# A minibinder against a bacterial DUF5618 domain-containing protein

Target, a bacterial DUF5618 domain-containing protein: MQKRQAKRQIIKEGEAIRYLENAREILRNTQIEGNNYMDRKPIREAFGTAYLAVLEAINEALIKKGLTPKQLPKKVETYRIALQDHLSVKNGKLLKEFNSLYDALHIAGYYQGLLYEVHLVKEAMKATERFIKKVTA

Starting binder, 91 residues: SKKEKRYAIARKVIKILSKYKLKPSVLDAFRYQGIEWEELKKAPPGSPQMDKFLDIIDNKFFLELILIMAAVNKEDKKELKKLGKEARKLA

A model of the two together, with the target as the first chain:
């Protein structure tokens, strides 16, 4: 599972989308009853995977901006700084979107296991996709 | 004016949320959006804190997220969603 860094392989194109598609596959395989997913464990896993997709999208964008793999952030706070310093173009709007996704995907969805209504889960995945597309465009 | 009505709605949202002891994760969620909750609670219309809070209310998904994270009861959640919808119509 460990990524090998080679010249062309250092550019992790499509990796963020692959993580997001993995999260969506988990959701497709999780039973829905009424308005709720019935099993919280796979939903939390899907949120964790989607959060990794967000981080990989930022990594891809930073590498395109000239950062080396060694310079990539390793903590949420340094991801916030990197977004502001290297990727922000509109009054910190991208940073605000990241902070919202951090709270939804990593805190509420994954860590706390609070998000299991189908509508909210799907909205979170759509917001993730929108962010990935903006950051990697 | 529409802006004054949005501030009035925001005060109602703040008043309802003030009923709850907000967990550190909720306070951090506000801080990540540039809001200090204790400052917001006493912020006047037109202040930077109130303007940032209007941006939160305008984001339907984030408002609902905050309500869930804060463990807002069913009755208050329904009222807060209604207030948020009303404010967004005025935005």

The site was mostly helical. Target Ala104, Ala108, Leu120 and Ala124 formed a hydrophobic patch with loop residues Leu114 and Leu115, bordered by polar Arg80, Asn99, Ser100, Asp103 and Gln112. The binder laid helix 5 across the patch and helix 2 along the border.

All structures and outcomes here were predicted by computation, and none was measured. Each step made one mutation in the template, meaning the best design so far.

## Helix 5 and the hydrophobic patch

The first step put leucine in place of binder Phe61: predicted binding deteriorated sharply. The ring had rested against target Ala104, Leu120, Glu123 and Ala124, whereas leucine reached only the alanines. Binder Gln33 also lost its hydrogen bond to target Ser100, and binder Glu64 its contact with Leu120.

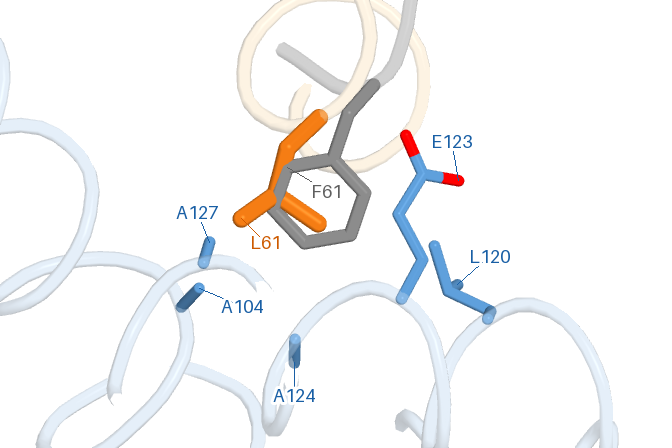
Leucine (orange) in place of Phe61 (gray), with target Ala104, Leu120, Glu123 and Ala124 in blue. The close-ups each come from a single predicted structure, whose polar contacts are dashed; the text follows the consensus of the predictions, so the two can differ.

As far as binding went, histidine in place of Phe62 was predicted to be highly beneficial, and it entered the template. Histidine only grazed target Ser100, where phenylalanine had packed, and the Gln33 bond to that serine disappeared. However, binder Tyr32 gained contact with target Asp103, and binder Ile68 with target Leu120. A polar ring probably suited this border better.

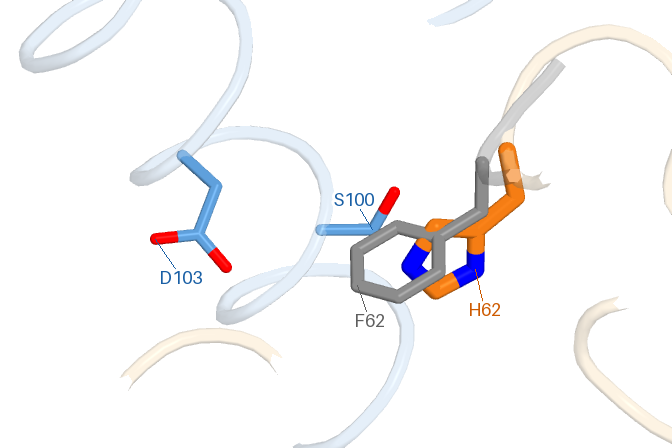
Histidine in place of Phe62, with target Ser100 and Asp103.

Retried on this template, leucine in place of Phe61 looked like a much worse binder in the prediction. It kept target Leu120 and Ala124 but lost Ala104 and Glu123, while binder Glu64 lost a hydrogen bond to target His119. The smaller side chain apparently could not span the same surface.

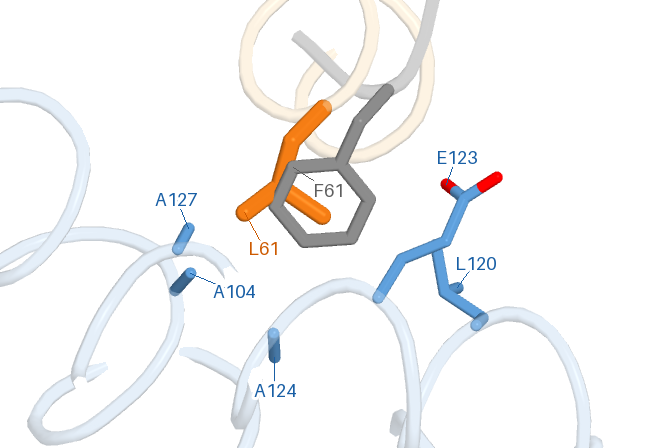
Leucine in place of Phe61, with target Ala104, Leu120, Glu123 and Ala124.

With glycine in place of Glu64, computed binding fell steeply. Despite lying near the like-charged target Glu117, the glutamate had hydrogen-bonded to His119 and leaned on both His119 and Leu120. Glycine made no lasting contact and may also have loosened the helix.

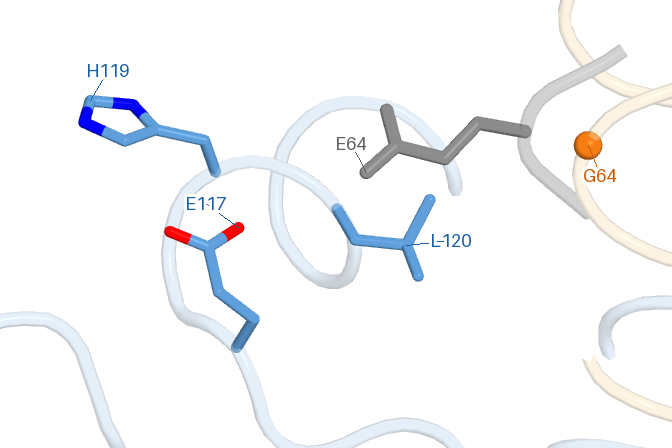
Glycine in place of Glu64, with target Glu117, His119 and Leu120.

Aspartate in place of Phe61 was predicted to be severely detrimental. The binder could no longer be placed reliably, so there were no new contacts to read. Burying a carboxylate among hydrophobic residues, beside target Glu123, would plausibly be costly.

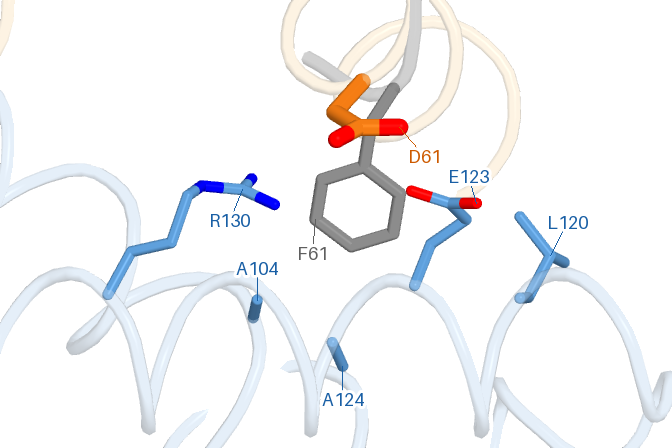
Aspartate in place of Phe61, laid onto the earlier pose, with target Ala104, Leu120, Glu123 and Ala124.

## Around target Gln112 and Leu120

The variant with alanine in place of Ser25 was modelled as a far poorer binder. This helix 2 serine had hydrogen-bonded to target Gln112, while alanine merely brushed Gln112 and Ile107. The missing hydroxyl was the likely cause.

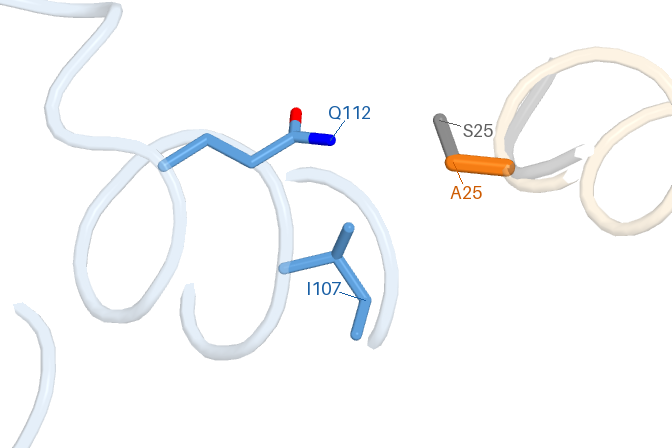
Alanine in place of Ser25, with target Ile107 and Gln112.

Next came lysine in place of Phe61: predicted binding deteriorated badly, and no dependable pose emerged. Although lysine could in principle pair with target Glu123, the patch seemed to reject either charge.

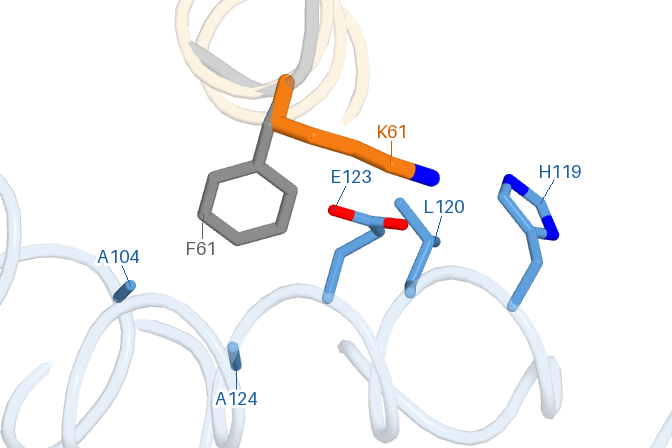
Lysine in place of Phe61, laid onto the earlier pose, with target Ala104, Leu120, Glu123 and Ala124.

For computed binding, isoleucine in place of Lys23 was strongly detrimental. This binder loop residue had only skimmed target Gln112, and isoleucine held no consistent contact. So small a loss did not explain so large an effect.

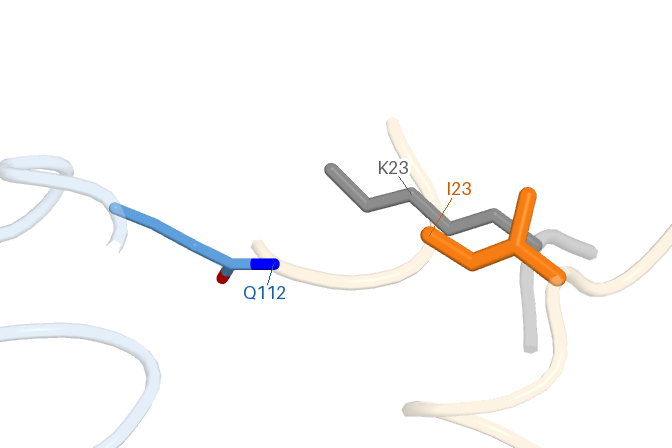
Isoleucine in place of Lys23, with target Gln112.

The variant with asparagine in place of Glu64 looked like a worse binder in the prediction. It removed the charge near target Glu117, but gave up His119 and scarcely reached Leu120. As with glycine, the lost contacts seemed to outweigh any relief from repulsion.

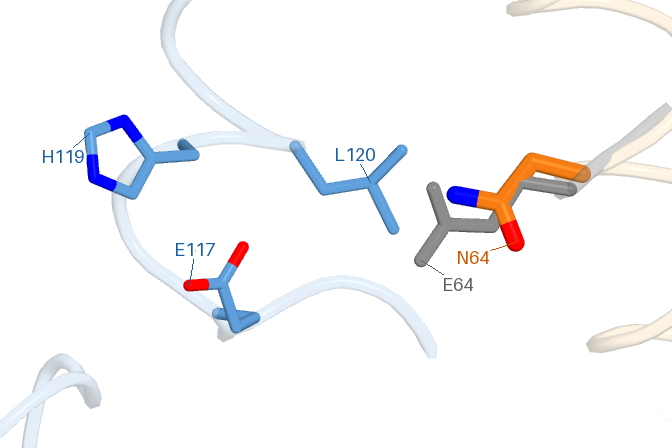
Asparagine in place of Glu64, with target Glu117, His119 and Leu120.

## Where the polar border meets the patch

With leucine in place of Tyr32, predicted binding held steady, and the template kept tyrosine. Leucine lost target Asp103 but still lay against Arg80, Asn99 and Tyr102, and the backbone hydrogen bond to Asn99 survived. Binder Glu64 lost its bond to target His119, suggesting that this bond alone was not decisive.

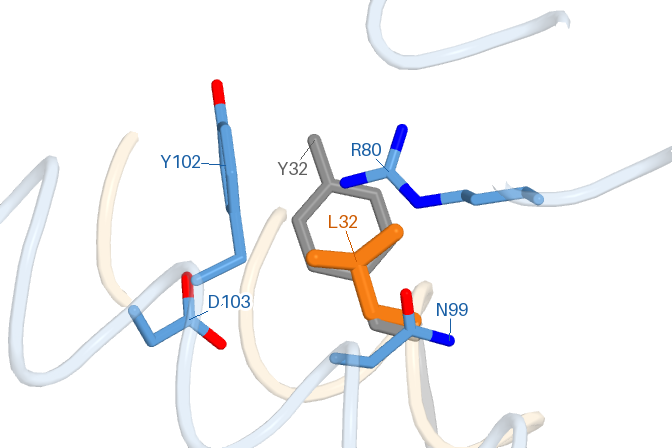
Leucine in place of Tyr32, with target Arg80, Asn99, Tyr102 and Asp103.

Threonine in place of Leu65 was computed to be beneficial and was carried forward. The smaller helix 5 residue kept target Asp103 and Ala104 but lost Leu115. Binder Gln33 moved its hydrogen bond from the backbone of target Lys96 to Asn99, and binder Asp55 and His62 gained contact with target Lys96 and Ser100, respectively. Although Tyr32 shed some packing, the binder may have settled more comfortably against the polar border.

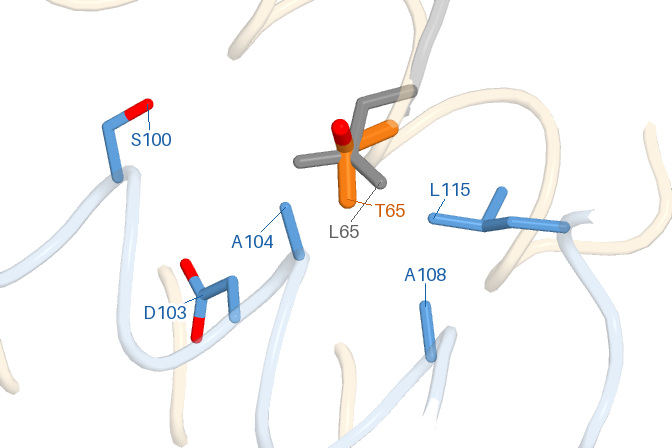
Threonine in place of Leu65, with target Asp103, Ala104 and Leu115.

On the Thr65 template, the variant with leucine in place of Phe61 was modelled as a better binder, and it became the template. Leucine kept target Ala104 and Ala124 and lost Glu123, while binder Asn59 gained a hydrogen bond to target Ser100. Only position 65 had changed since this mutation was last tried. Threonine had perhaps reseated the helix, since the Phe61 ring had already stopped packing against target Leu120.

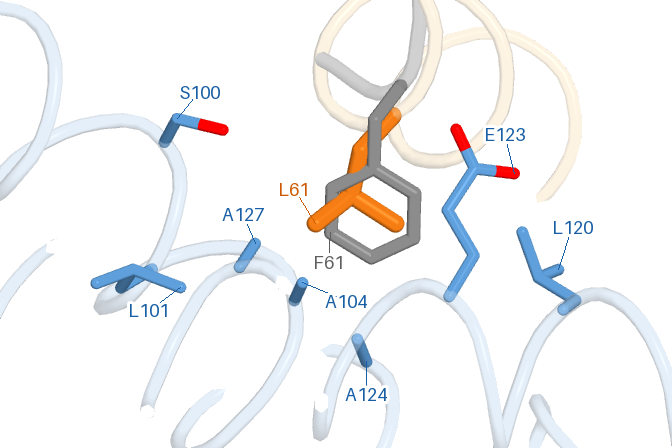
Leucine in place of Phe61, with target Ser100, Ala104, Glu123 and Ala124.

Serine in place of Tyr32 left predicted binding about level and was not kept. It traded packing against target Arg80 for a hydrogen bond to it. The backbone bond to target Asn99 persisted with tyrosine, leucine and serine, which may explain the tolerance here.

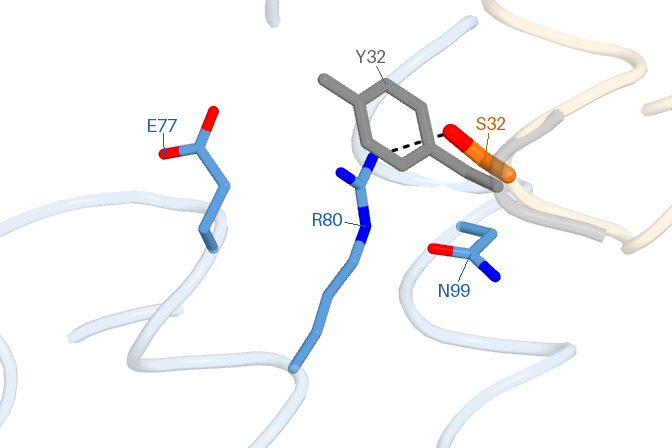
Serine in place of Tyr32, with target Glu77, Arg80 and Asn99.

## Along the binding face of helix 5

As for computed binding, valine in place of Leu61 was neutral, so leucine stayed. Valine held target Ala124 and exchanged Ala104 for Glu123, while binder Glu64 came near target Glu117. A smaller hydrophobic group apparently sufficed.

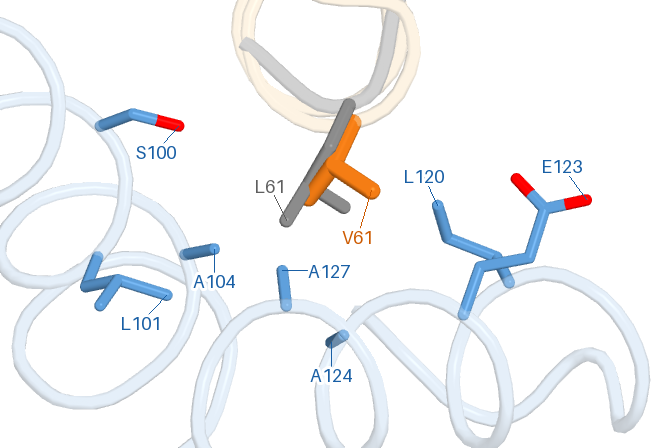
Valine in place of Leu61, with target Ala104, Glu123 and Ala124.

The variant with asparagine in place of Leu61 was predicted to be a much worse binder. Leucine had covered target Ala104 and Ala124, but with asparagine the binder's placement became uncertain. The two are similar in size, which pointed to polarity as the trouble.

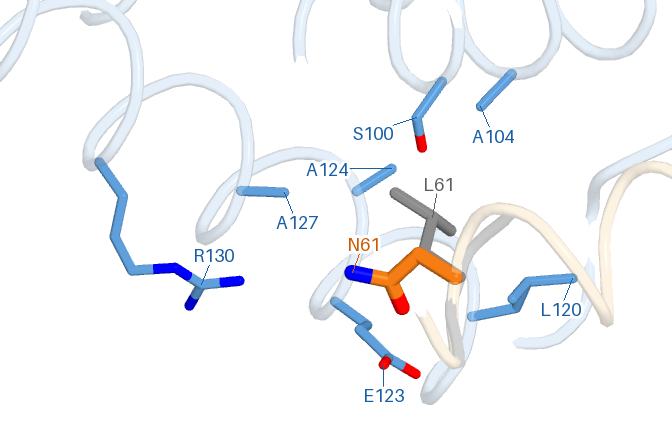
Asparagine in place of Leu61, laid onto the earlier pose, with target Ala104 and Ala124.

Then came tyrosine in place of Met69: modelled binding dropped sharply. Methionine had nestled against target Ile107 and Ala108. Tyrosine kept Ala108, hydrogen-bonded to its backbone and swapped Ile107 for Leu114. Elsewhere, binder Ser25 and Gln33 lost their hydrogen bonds, and His62 its packing against target Asp103, as though the bulky ring had levered the binder aside.

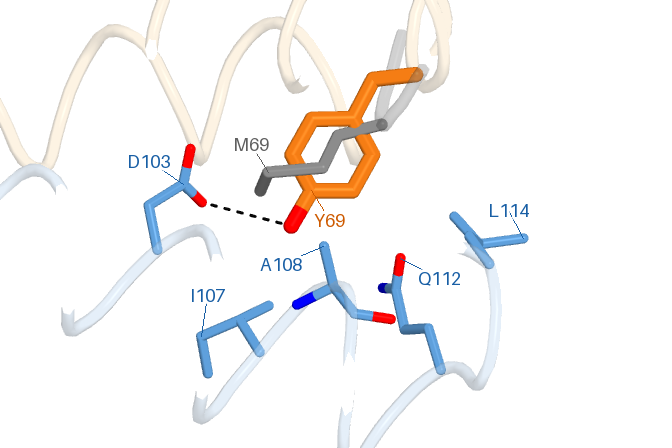
Tyrosine in place of Met69, with target Ile107, Ala108, Gln112 and Leu114.

Methionine in place of Leu61 was neutral for predicted binding, and the template stood. It covered the same target alanines and added Ser100, while binder Tyr32 regained packing against target Asn99. The extra contacts brought no evident advantage.

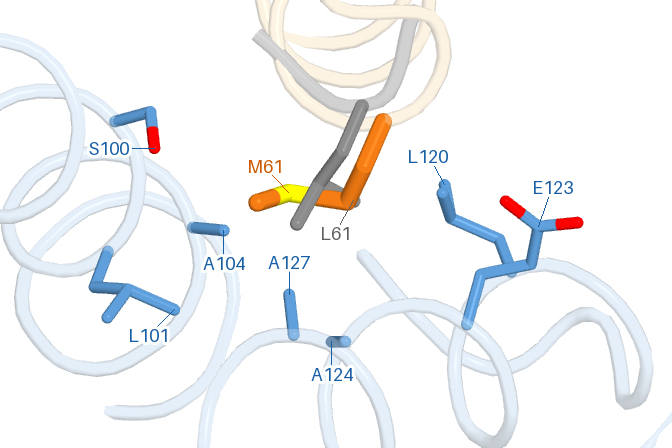
Methionine in place of Leu61, with target Ser100, Ala104 and Ala124.

The variant with arginine in place of His62 was computed to be a worse binder. Histidine had by now settled against target Asn99, Ser100 and Asp103, hydrogen-bonding to the aspartate. Arginine formed a salt bridge with Asp103 but no longer packed against it, and binder Gln33 lost its bond to Asn99. A compact fit seemed to matter more than charge pairing.

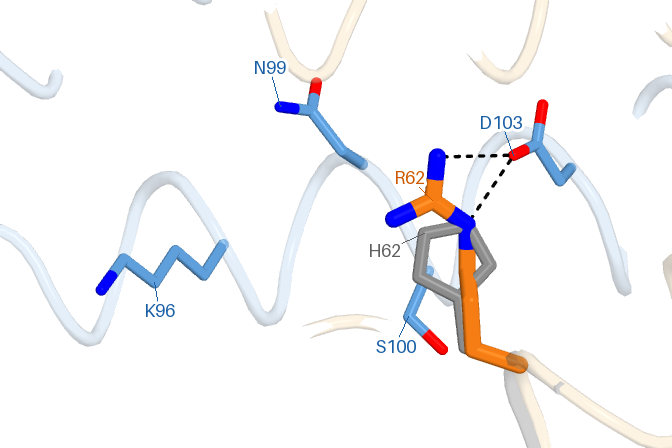
Arginine in place of His62, with target Asn99, Ser100 and Asp103.

## The whole interface

The best design carried Leu61, His62 and Thr65: SKKEKRYAIARKVIKILSKYKLKPSVLDAFRYQGIEWEELKKAPPGSPQMDKFLDIIDNKLHLETILIMAAVNKEDKKELKKLGKEARKLA

It was predicted to bind far better than the start, and its interface was modelled with confidence.

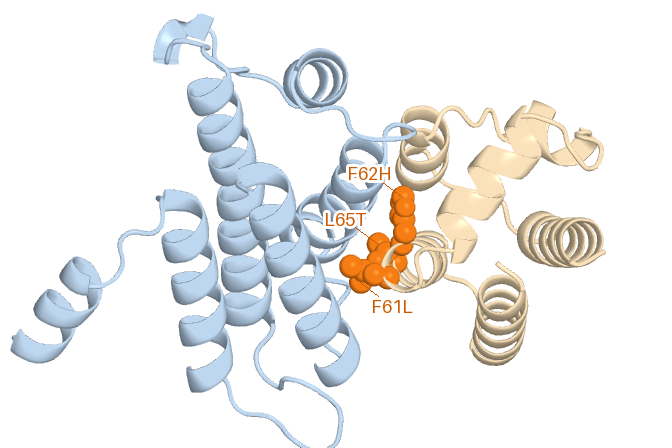
The final complex, with the target pale blue, the binder pale orange and side chains that differ from the start as orange spheres.

Against this target, the predictions favored a hydrophobic side chain at binder position 61, facing target Ala104 and Ala124. Phenylalanine was preferred alongside Leu65, whereas leucine, valine and methionine served about equally alongside Thr65. Near target Asp103 they favored compact polar residues, histidine at 62 and threonine at 65. Binder Ile68 covered target Leu114 and Leu115, and the flexible Met69 covered Ile107 and Ala108.

Around that core, the predictions favored keeping binder Ser25 for its hydrogen bond to target Gln112, along with Lys23 and Glu64, though all were varied only on an earlier template. Position 32 tolerated quite different side chains. Hydrogen bonds from binder Gln33 and Asn59, and a salt bridge from Asp55 to target Lys96, completed the border but were never tested directly. The changes to avoid were charged or polar residues at 61, phenylalanine or arginine at 62, glycine or asparagine at 64, and a bulky tyrosine at 69.